# Mutating a minibinder against a molybdopterin synthase subunit

The target is the molybdopterin synthase sulfur carrier subunit from Marinagarivorans.

Target sequence: MSSIKLCFFAALSESLGVRDENYPLDSTISLDALKKALTQRGQHWQALADPSILCAINQEMAAGNPDINPNDEVAFFPPVTGG

Starting binder sequence: GIFELVATQVLAYDRDGDRLTFLVQAEVEDEDTGRTKSKVLKFEADAEDEDVDEDDIDRWYAELERSHDNGDRVKLIFRVRDGRLVLVDLIVLN

Computed backbone of the complex, before any changes:
């Protein structure tokens, strides 16, 4: 069984009620597809749809709509304030 | 072994009891190419580990909060365990 590791931080993790989870994934999907699947979980998951939320995939800041593969690590977090 | 790097920014941090998880941005040199690449690195610390106690967690959490708010750089001293970056010490840079 293959999965990705999802991590959520700061006010985002508080809004979602989860810090991390293993998300089953057997094949490549796009970042947009992952976000869509997550936001469809329920109303409080709409926090992830905020365009200010940043994403890192395997230690690199995501730009555009990159692919996500099984065994990847994906982190979502809000931007640093004051910028 | 023990490694160190300087993080240019603390991007996010969380605490769950005596466990810390945080993200930093750091410039890391690729030894094969000699180029510097910007990375987002996840670090962990847990007082249940043999080298870390609750006072370390308390101090590091406060330092992460200040550095996140102030934009301070931090030096991170860490081990690599099963692909995870496990914090040994954190030093706020002036």
């Amino acid at each position: 069984m293959s999965s990705i590791k999802l991590c959520f931080f700061a006010a985002l993790s508080e809004s979602l009620g989860v810090r991390d989870e293993n998300y089953p994934l057997d094949s490549t999907i796009s970042l947009d597809a992952l976000k869509k699947a997550l936001t469809q979980r329920g109303q409080h998951w709409q926090a992830l749809a905020d365009p200010s939320i940043l994403c890192a995939i395997n230690q690199e800041m995501a730009a555009g709509n990159p692919d996500i593969n099984p065994n990847d690590e994906v982190a979502f977090f809000p931007p640093v304030t004051g910028g | 072994g023990i490694f160190e790097l300087v993080a240019t920014q603390v991007l996010a941090y969380d605490r769950d009891g005596d466990r810390l998880t945080f993200l930093v941005q750091a410039e890391v040199e690729d030894e094969d190419t000699g180029r510097t690449k910007s990375k987002v690195l996840k670090f962990e610390a847990d007082a249940e580990d043999e080298d870390v106690d609750e006072d370390d967690i308390d101090r590091w959490y406060a330092e992460l909060e200040r550095s996140h708010d102030n934009g301070d750089r931090v030096k991170l001293i860490f081990r690599v365990r099963d692909g995870r970056l496990v914090l040994v010490d954190l030093i706020v840079l002036n």

All structures and binding effects described here come from computed predictions, not from measurements.

## The strands facing target F9 and E60

The first mutant carries D14→N and D69→A, and its predicted binding is far stronger than that of the starting design. On the binder's first strand, D14 hydrogen-bonds to target S13 and the backbone of target A10. N14 trades the S13 bond for one to the backbone of target F8, while still resting against target F9. Unlike aspartate, asparagine can donate a side-chain hydrogen bond, which may suit this stretch of backbone. Helix position 69 has no lasting target contact, but its contribution cannot be separated. Both mutations are kept.

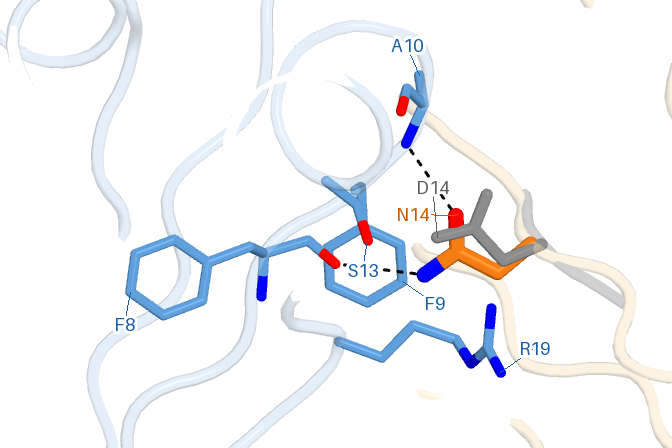
D14→N beside target F8, F9, A10, S13 and R19, with the old side chain gray, the new one orange and target residues blue. Here and below, any dashes link polar atoms that lie close in one sampled model; only those that persist from model to model count as bonds in the text.

Binding is next modelled for Y13→I, L23→F and V40→L, which together hurt it severely. In the best design so far, binder L23 lies against target F9 and F77, while binder V40 meets target A56 and Q59 and forms a backbone hydrogen bond with the latter. Larger side chains may crowd these sites, but the mutant cannot be placed reliably on the target, so the cause is uncertain.

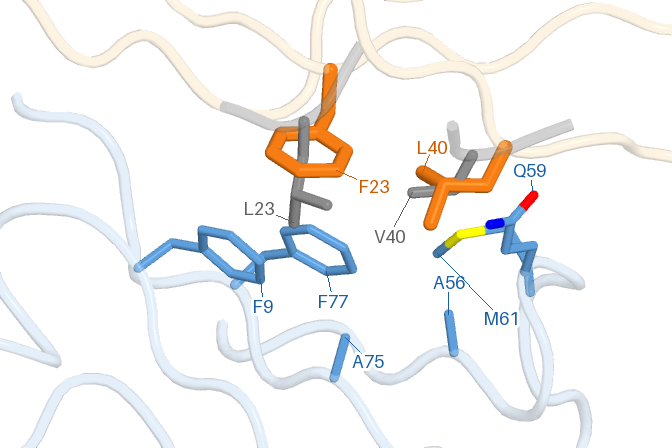
V40→L and L23→F with target F9, A56, Q59 and F77.

For G1→E, Y13→I and K37→R, the computed outcome is positive for binding. On the third strand, R37 preserves the salt bridge to target E60. Binder I13 only grazes target A10, where tyrosine grazed F9 as well, and position 1 has no stable contact. Binder D16 and H68 lose their packing against target R19 and V80, respectively. These contacts do not explain the gain, but all three mutations carry forward.

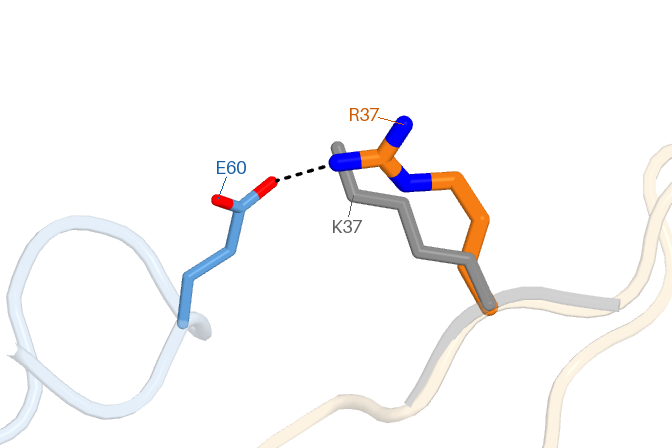
K37→R beside target E60.

The V10→A and L23→V substitutions greatly reduce predicted affinity. Binder position 10 only brushes target V80 with either residue. On the second strand, V23 still reaches target F9 and F77, although binder V40 stops packing against target Q59. The shorter valine may fit the aromatic pair less well, or alanine may weaken the first strand.

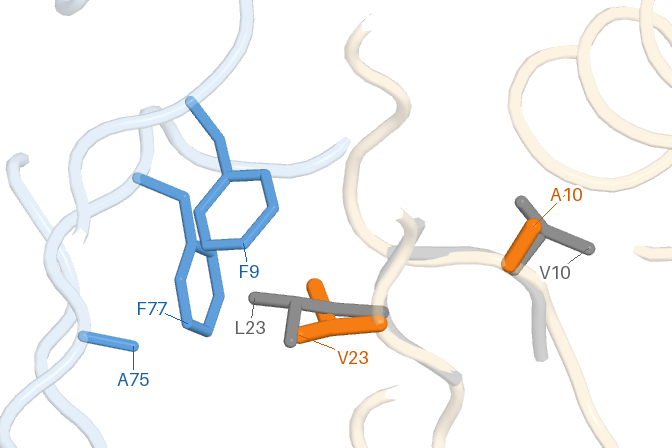
L23→V and V10→A with target F9, A75 and F77.

## The helix and the interface margins

In the H68→Q mutant, predicted binding is stronger than in the best design so far. Histidine in the binder's helix only skims target V80, whereas glutamine packs against it, perhaps because its flexible side chain settles more easily there. The mutation is retained.

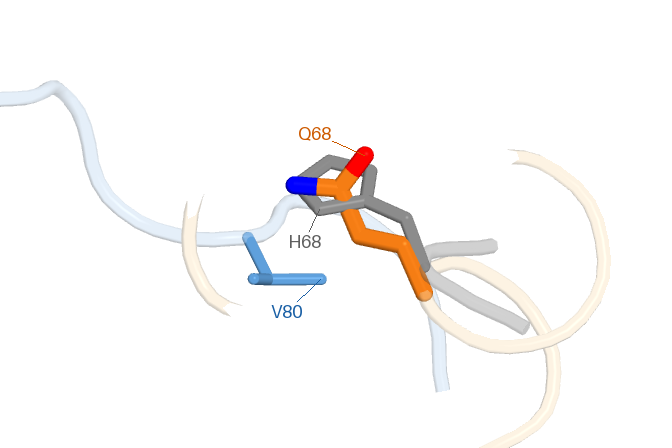
H68→Q beside target V80.

Modelling I13→V shows that it hurts binding. Either residue makes only glancing contact with target A10, but neighbouring binder N14 loses a hydrogen bond it has been making to target R19. The effect may therefore be indirect, though that bond need not be the cause. I13 stays.

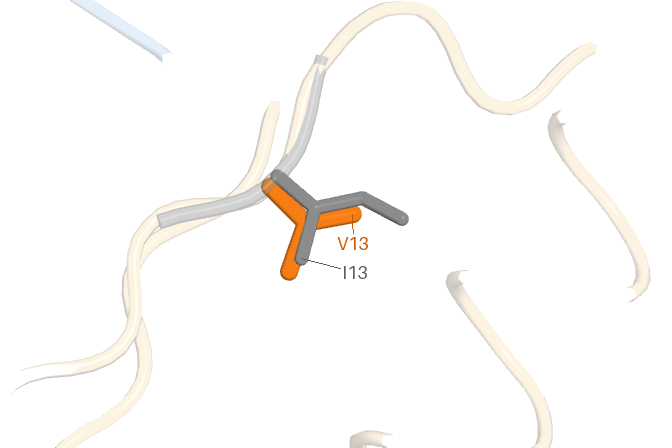
I13→V, with no target residue near enough to be drawn.

For K42→R, the computed effect on binding is about flat. On the third strand, K42 lies against target F9 and forms a salt bridge with target E73, close to the like charge of target K5. Arginine preserves this arrangement and adds packing against target C7, with no evident benefit. K42 is kept.

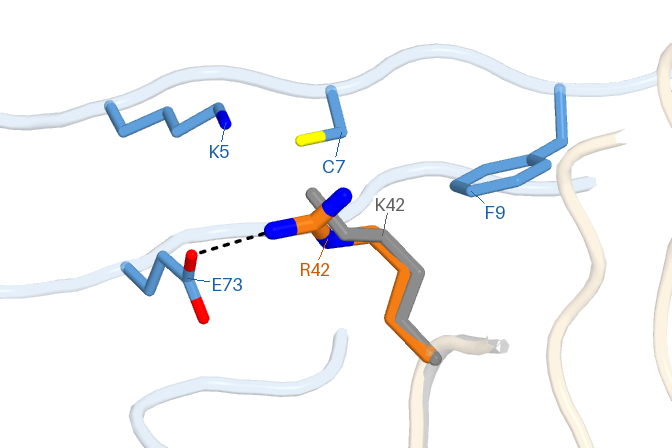
K42→R among target K5, C7, F9 and E73.

The F22→R substitution sharply reduces predicted affinity. Binder F22, on the second strand, hardly meets target F9, yet the mutant has no dependable placement on the target. The phenylalanine probably supports the binder's own fold, a role that a charged side chain would fill poorly.

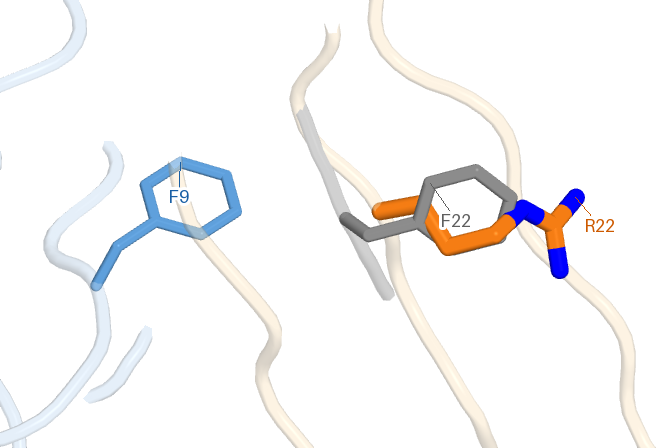
F22→R near target F9.

In the V80→I mutant, binding is predicted to be about as strong as in the best design so far. This V80 is the binder's own, on its fourth strand, and neither side chain engages the target steadily. The valine stays.

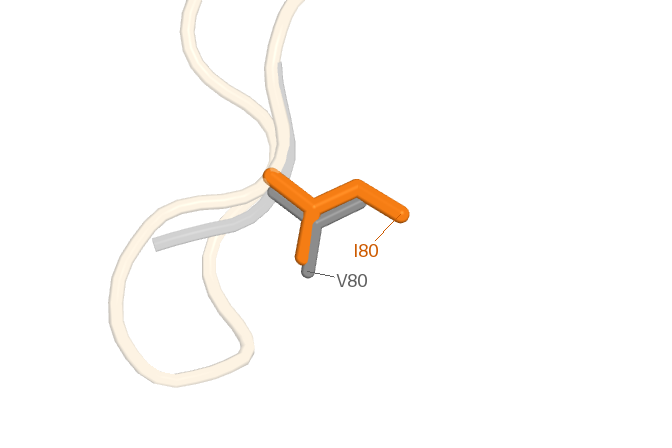
Binder V80→I, with no target residue near enough to be drawn.

## Contacts around target E60, R19 and V80

Binding is computed for the reversal R37→K, which neither helps nor hurts appreciably. Both residues form the salt bridge to target E60, so either positive side chain seems adequate. This suggests that the earlier gain owed more to G1→E or Y13→I than to K37→R. R37 remains.

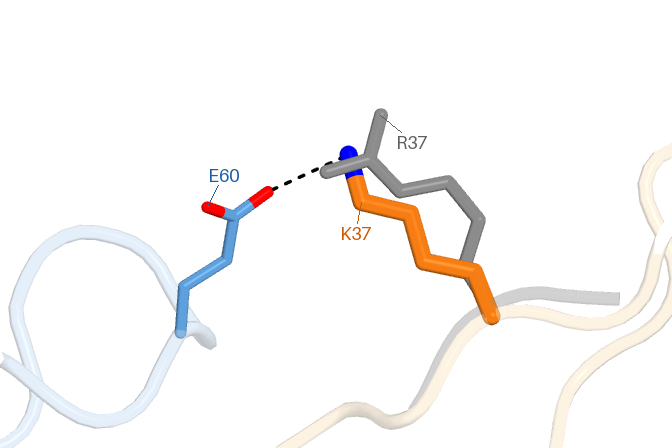
R37→K beside target E60.

For I13→V, F22→V and L41→R, the computed outcome is strongly negative. Binder L41 packs against target Q59, whereas arginine hydrogen-bonds to it. V22 loses the faint contact with target F9, and binder N14 and R15 lose their hydrogen bonds to target R19. I13→V is unfavorable alone and removing F22 may disturb the fold, so the effect of L41→R itself is unknown.

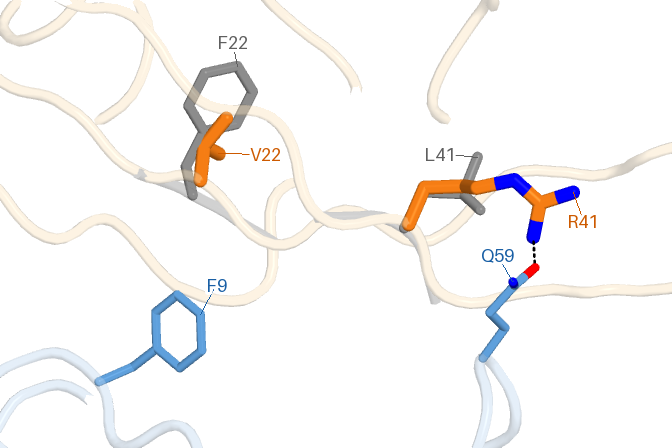
L41→R and F22→V with target F9 and Q59.

The D16→W substitution is roughly neutral for predicted affinity. On the first strand, tryptophan packs against target R19, which aspartate scarcely reaches, but binder N14 and R15 lose their hydrogen bonds to that arginine. The new packing may simply offset the lost bonds, and the mutation is not adopted.

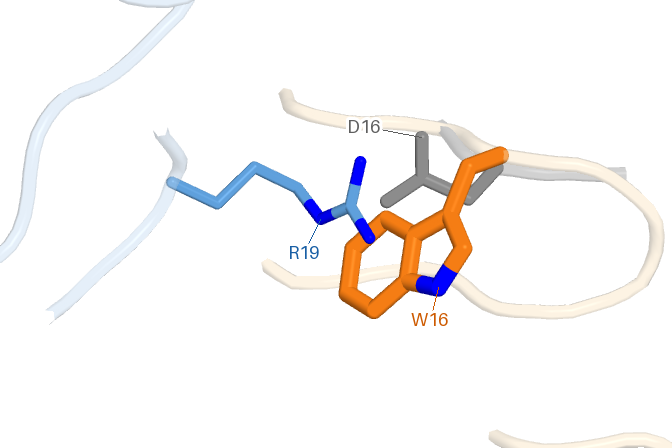
D16→W beside target R19.

In the mutant with Q68→F and A69→L, predicted binding is weaker than in the best design so far. Binder F68 rests on target V80 as glutamine does, while position 69 exchanges a marginal contact with target G83 for one with T81. The added hydrophobic bulk finds little new to grip, although the contacts do not explain the decline.

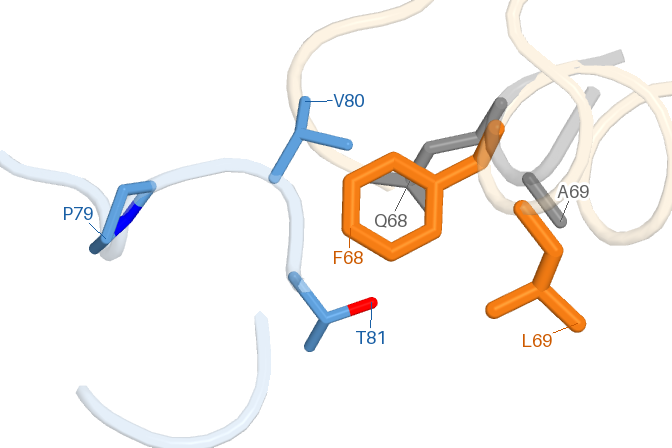
Q68→F and A69→L with target P79, V80 and T81.

Binding is modelled for R15→N and K39→R, which leave it about unchanged. Binder position 15 loses its backbone hydrogen bond to target R19. On the third strand, R39 gives up lysine's packing against target Q59 but keeps the salt bridge to target E60, which may be the more useful interaction. Neither mutation is kept.

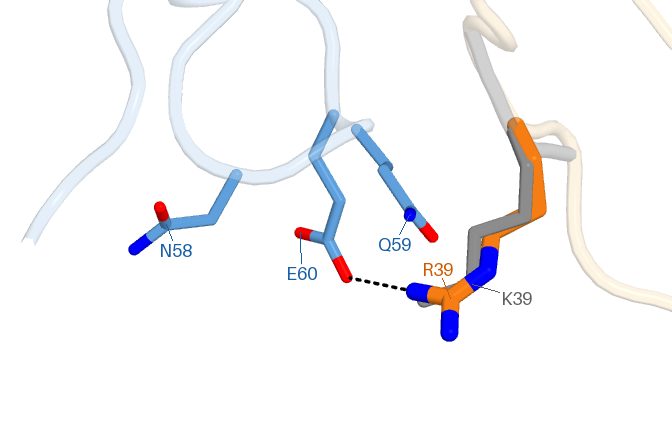
K39→R beside target N58, Q59 and E60.

## The aromatic patch at target F9 and F77

For N14→V, F22→V and K42→S, the computed result is a large loss of binding. Binder V14 still touches target F9, but its side chain cannot hydrogen-bond to target F8, A10 or R19. Binder S42 reaches neither target F9 nor E73, V22 has no stable target contact, and binder A12 loses its packing against target F77. The missing polar interactions are a plausible cause, but no single mutation can be blamed.

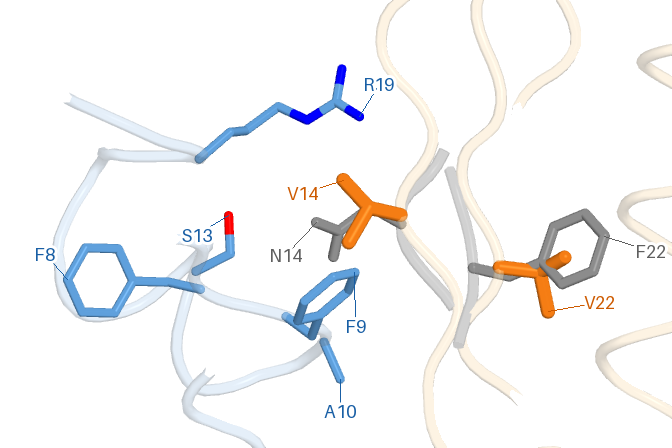
N14→V and F22→V with target F8, F9, A10, S13 and R19.

The L11→P and R37→H substitutions greatly reduce expected affinity. Proline retains leucine's contact with target F77, but it lacks a backbone amide hydrogen and may distort the binder's first strand. Histidine, shorter than arginine and mostly uncharged, loses the salt bridge to target E60. Either change could account for the loss.

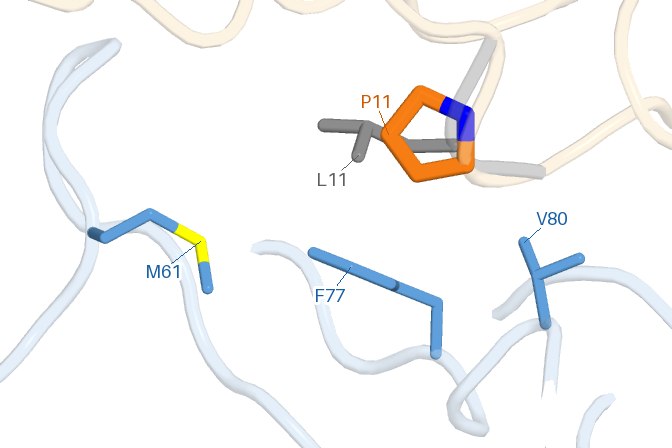
L11→P with target M61, F77 and V80.

In the mutant with L11→Y and L41→A, predicted binding is far weaker than in the best design so far. Tyrosine reaches target L54, M61 and V80 in addition to F77, while alanine loses target Q59. Binder A12 also parts from target F77, and binder N14 from target F9 and the F8 backbone. The large ring may win its contacts by displacing the first strand, although the loss of L41 could matter too.

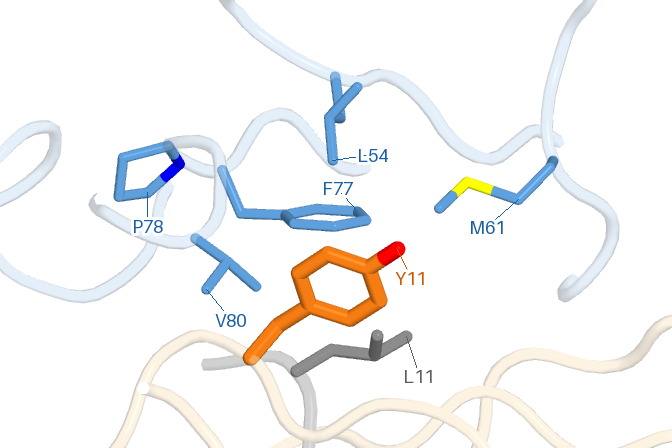
L11→Y among target L54, M61, F77, P78 and V80.

## The interface as a whole

The best design overall is the one reached with H68→Q, and it is predicted to bind far better than the start, with a confidently modelled interface. It carries G1→E, Y13→I, D14→N, K37→R, H68→Q and D69→A.

Final binder sequence: EIFELVATQVLAINRDGDRLTFLVQAEVEDEDTGRTRSKVLKFEADAEDEDVDEDDIDRWYAELERSQANGDRVKLIFRVRDGRLVLVDLIVLN

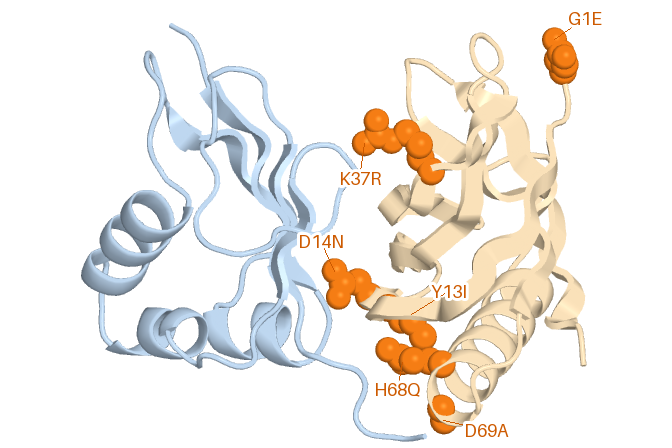
The final complex, with the target pale blue, the binder pale orange and side chains that differ from the start as orange spheres.

The predictions favor a binder that covers target F9 and F77 with small to medium side chains, supplied here by L11, A12, T21 and L23. Beside this patch, they favor a hydrogen-bonding amide at binder position 14, facing target R19 and the backbone of F8 and A10. On the third strand, aliphatic V40 and L41 fit against target Q59, with V40 also meeting target A56. Lysine or arginine at binder positions 37 and 39 pairs with target E60, and at 42 with target E73. At the margins, the models prefer glutamine to histidine at binder position 68, and isoleucine to valine at 13.

The predictions argue against replacing binder F22, even though it hardly touches the target. On the less certain evidence of combined mutations, they also disfavor resizing binder L23 or V40, replacing L41, putting proline or tyrosine at 11, adding hydrophobic bulk at 68 and 69, and removing the polar interactions at 14, 37 and 42. They tend to favor preserving the existing fit over adding contacts that disturb it.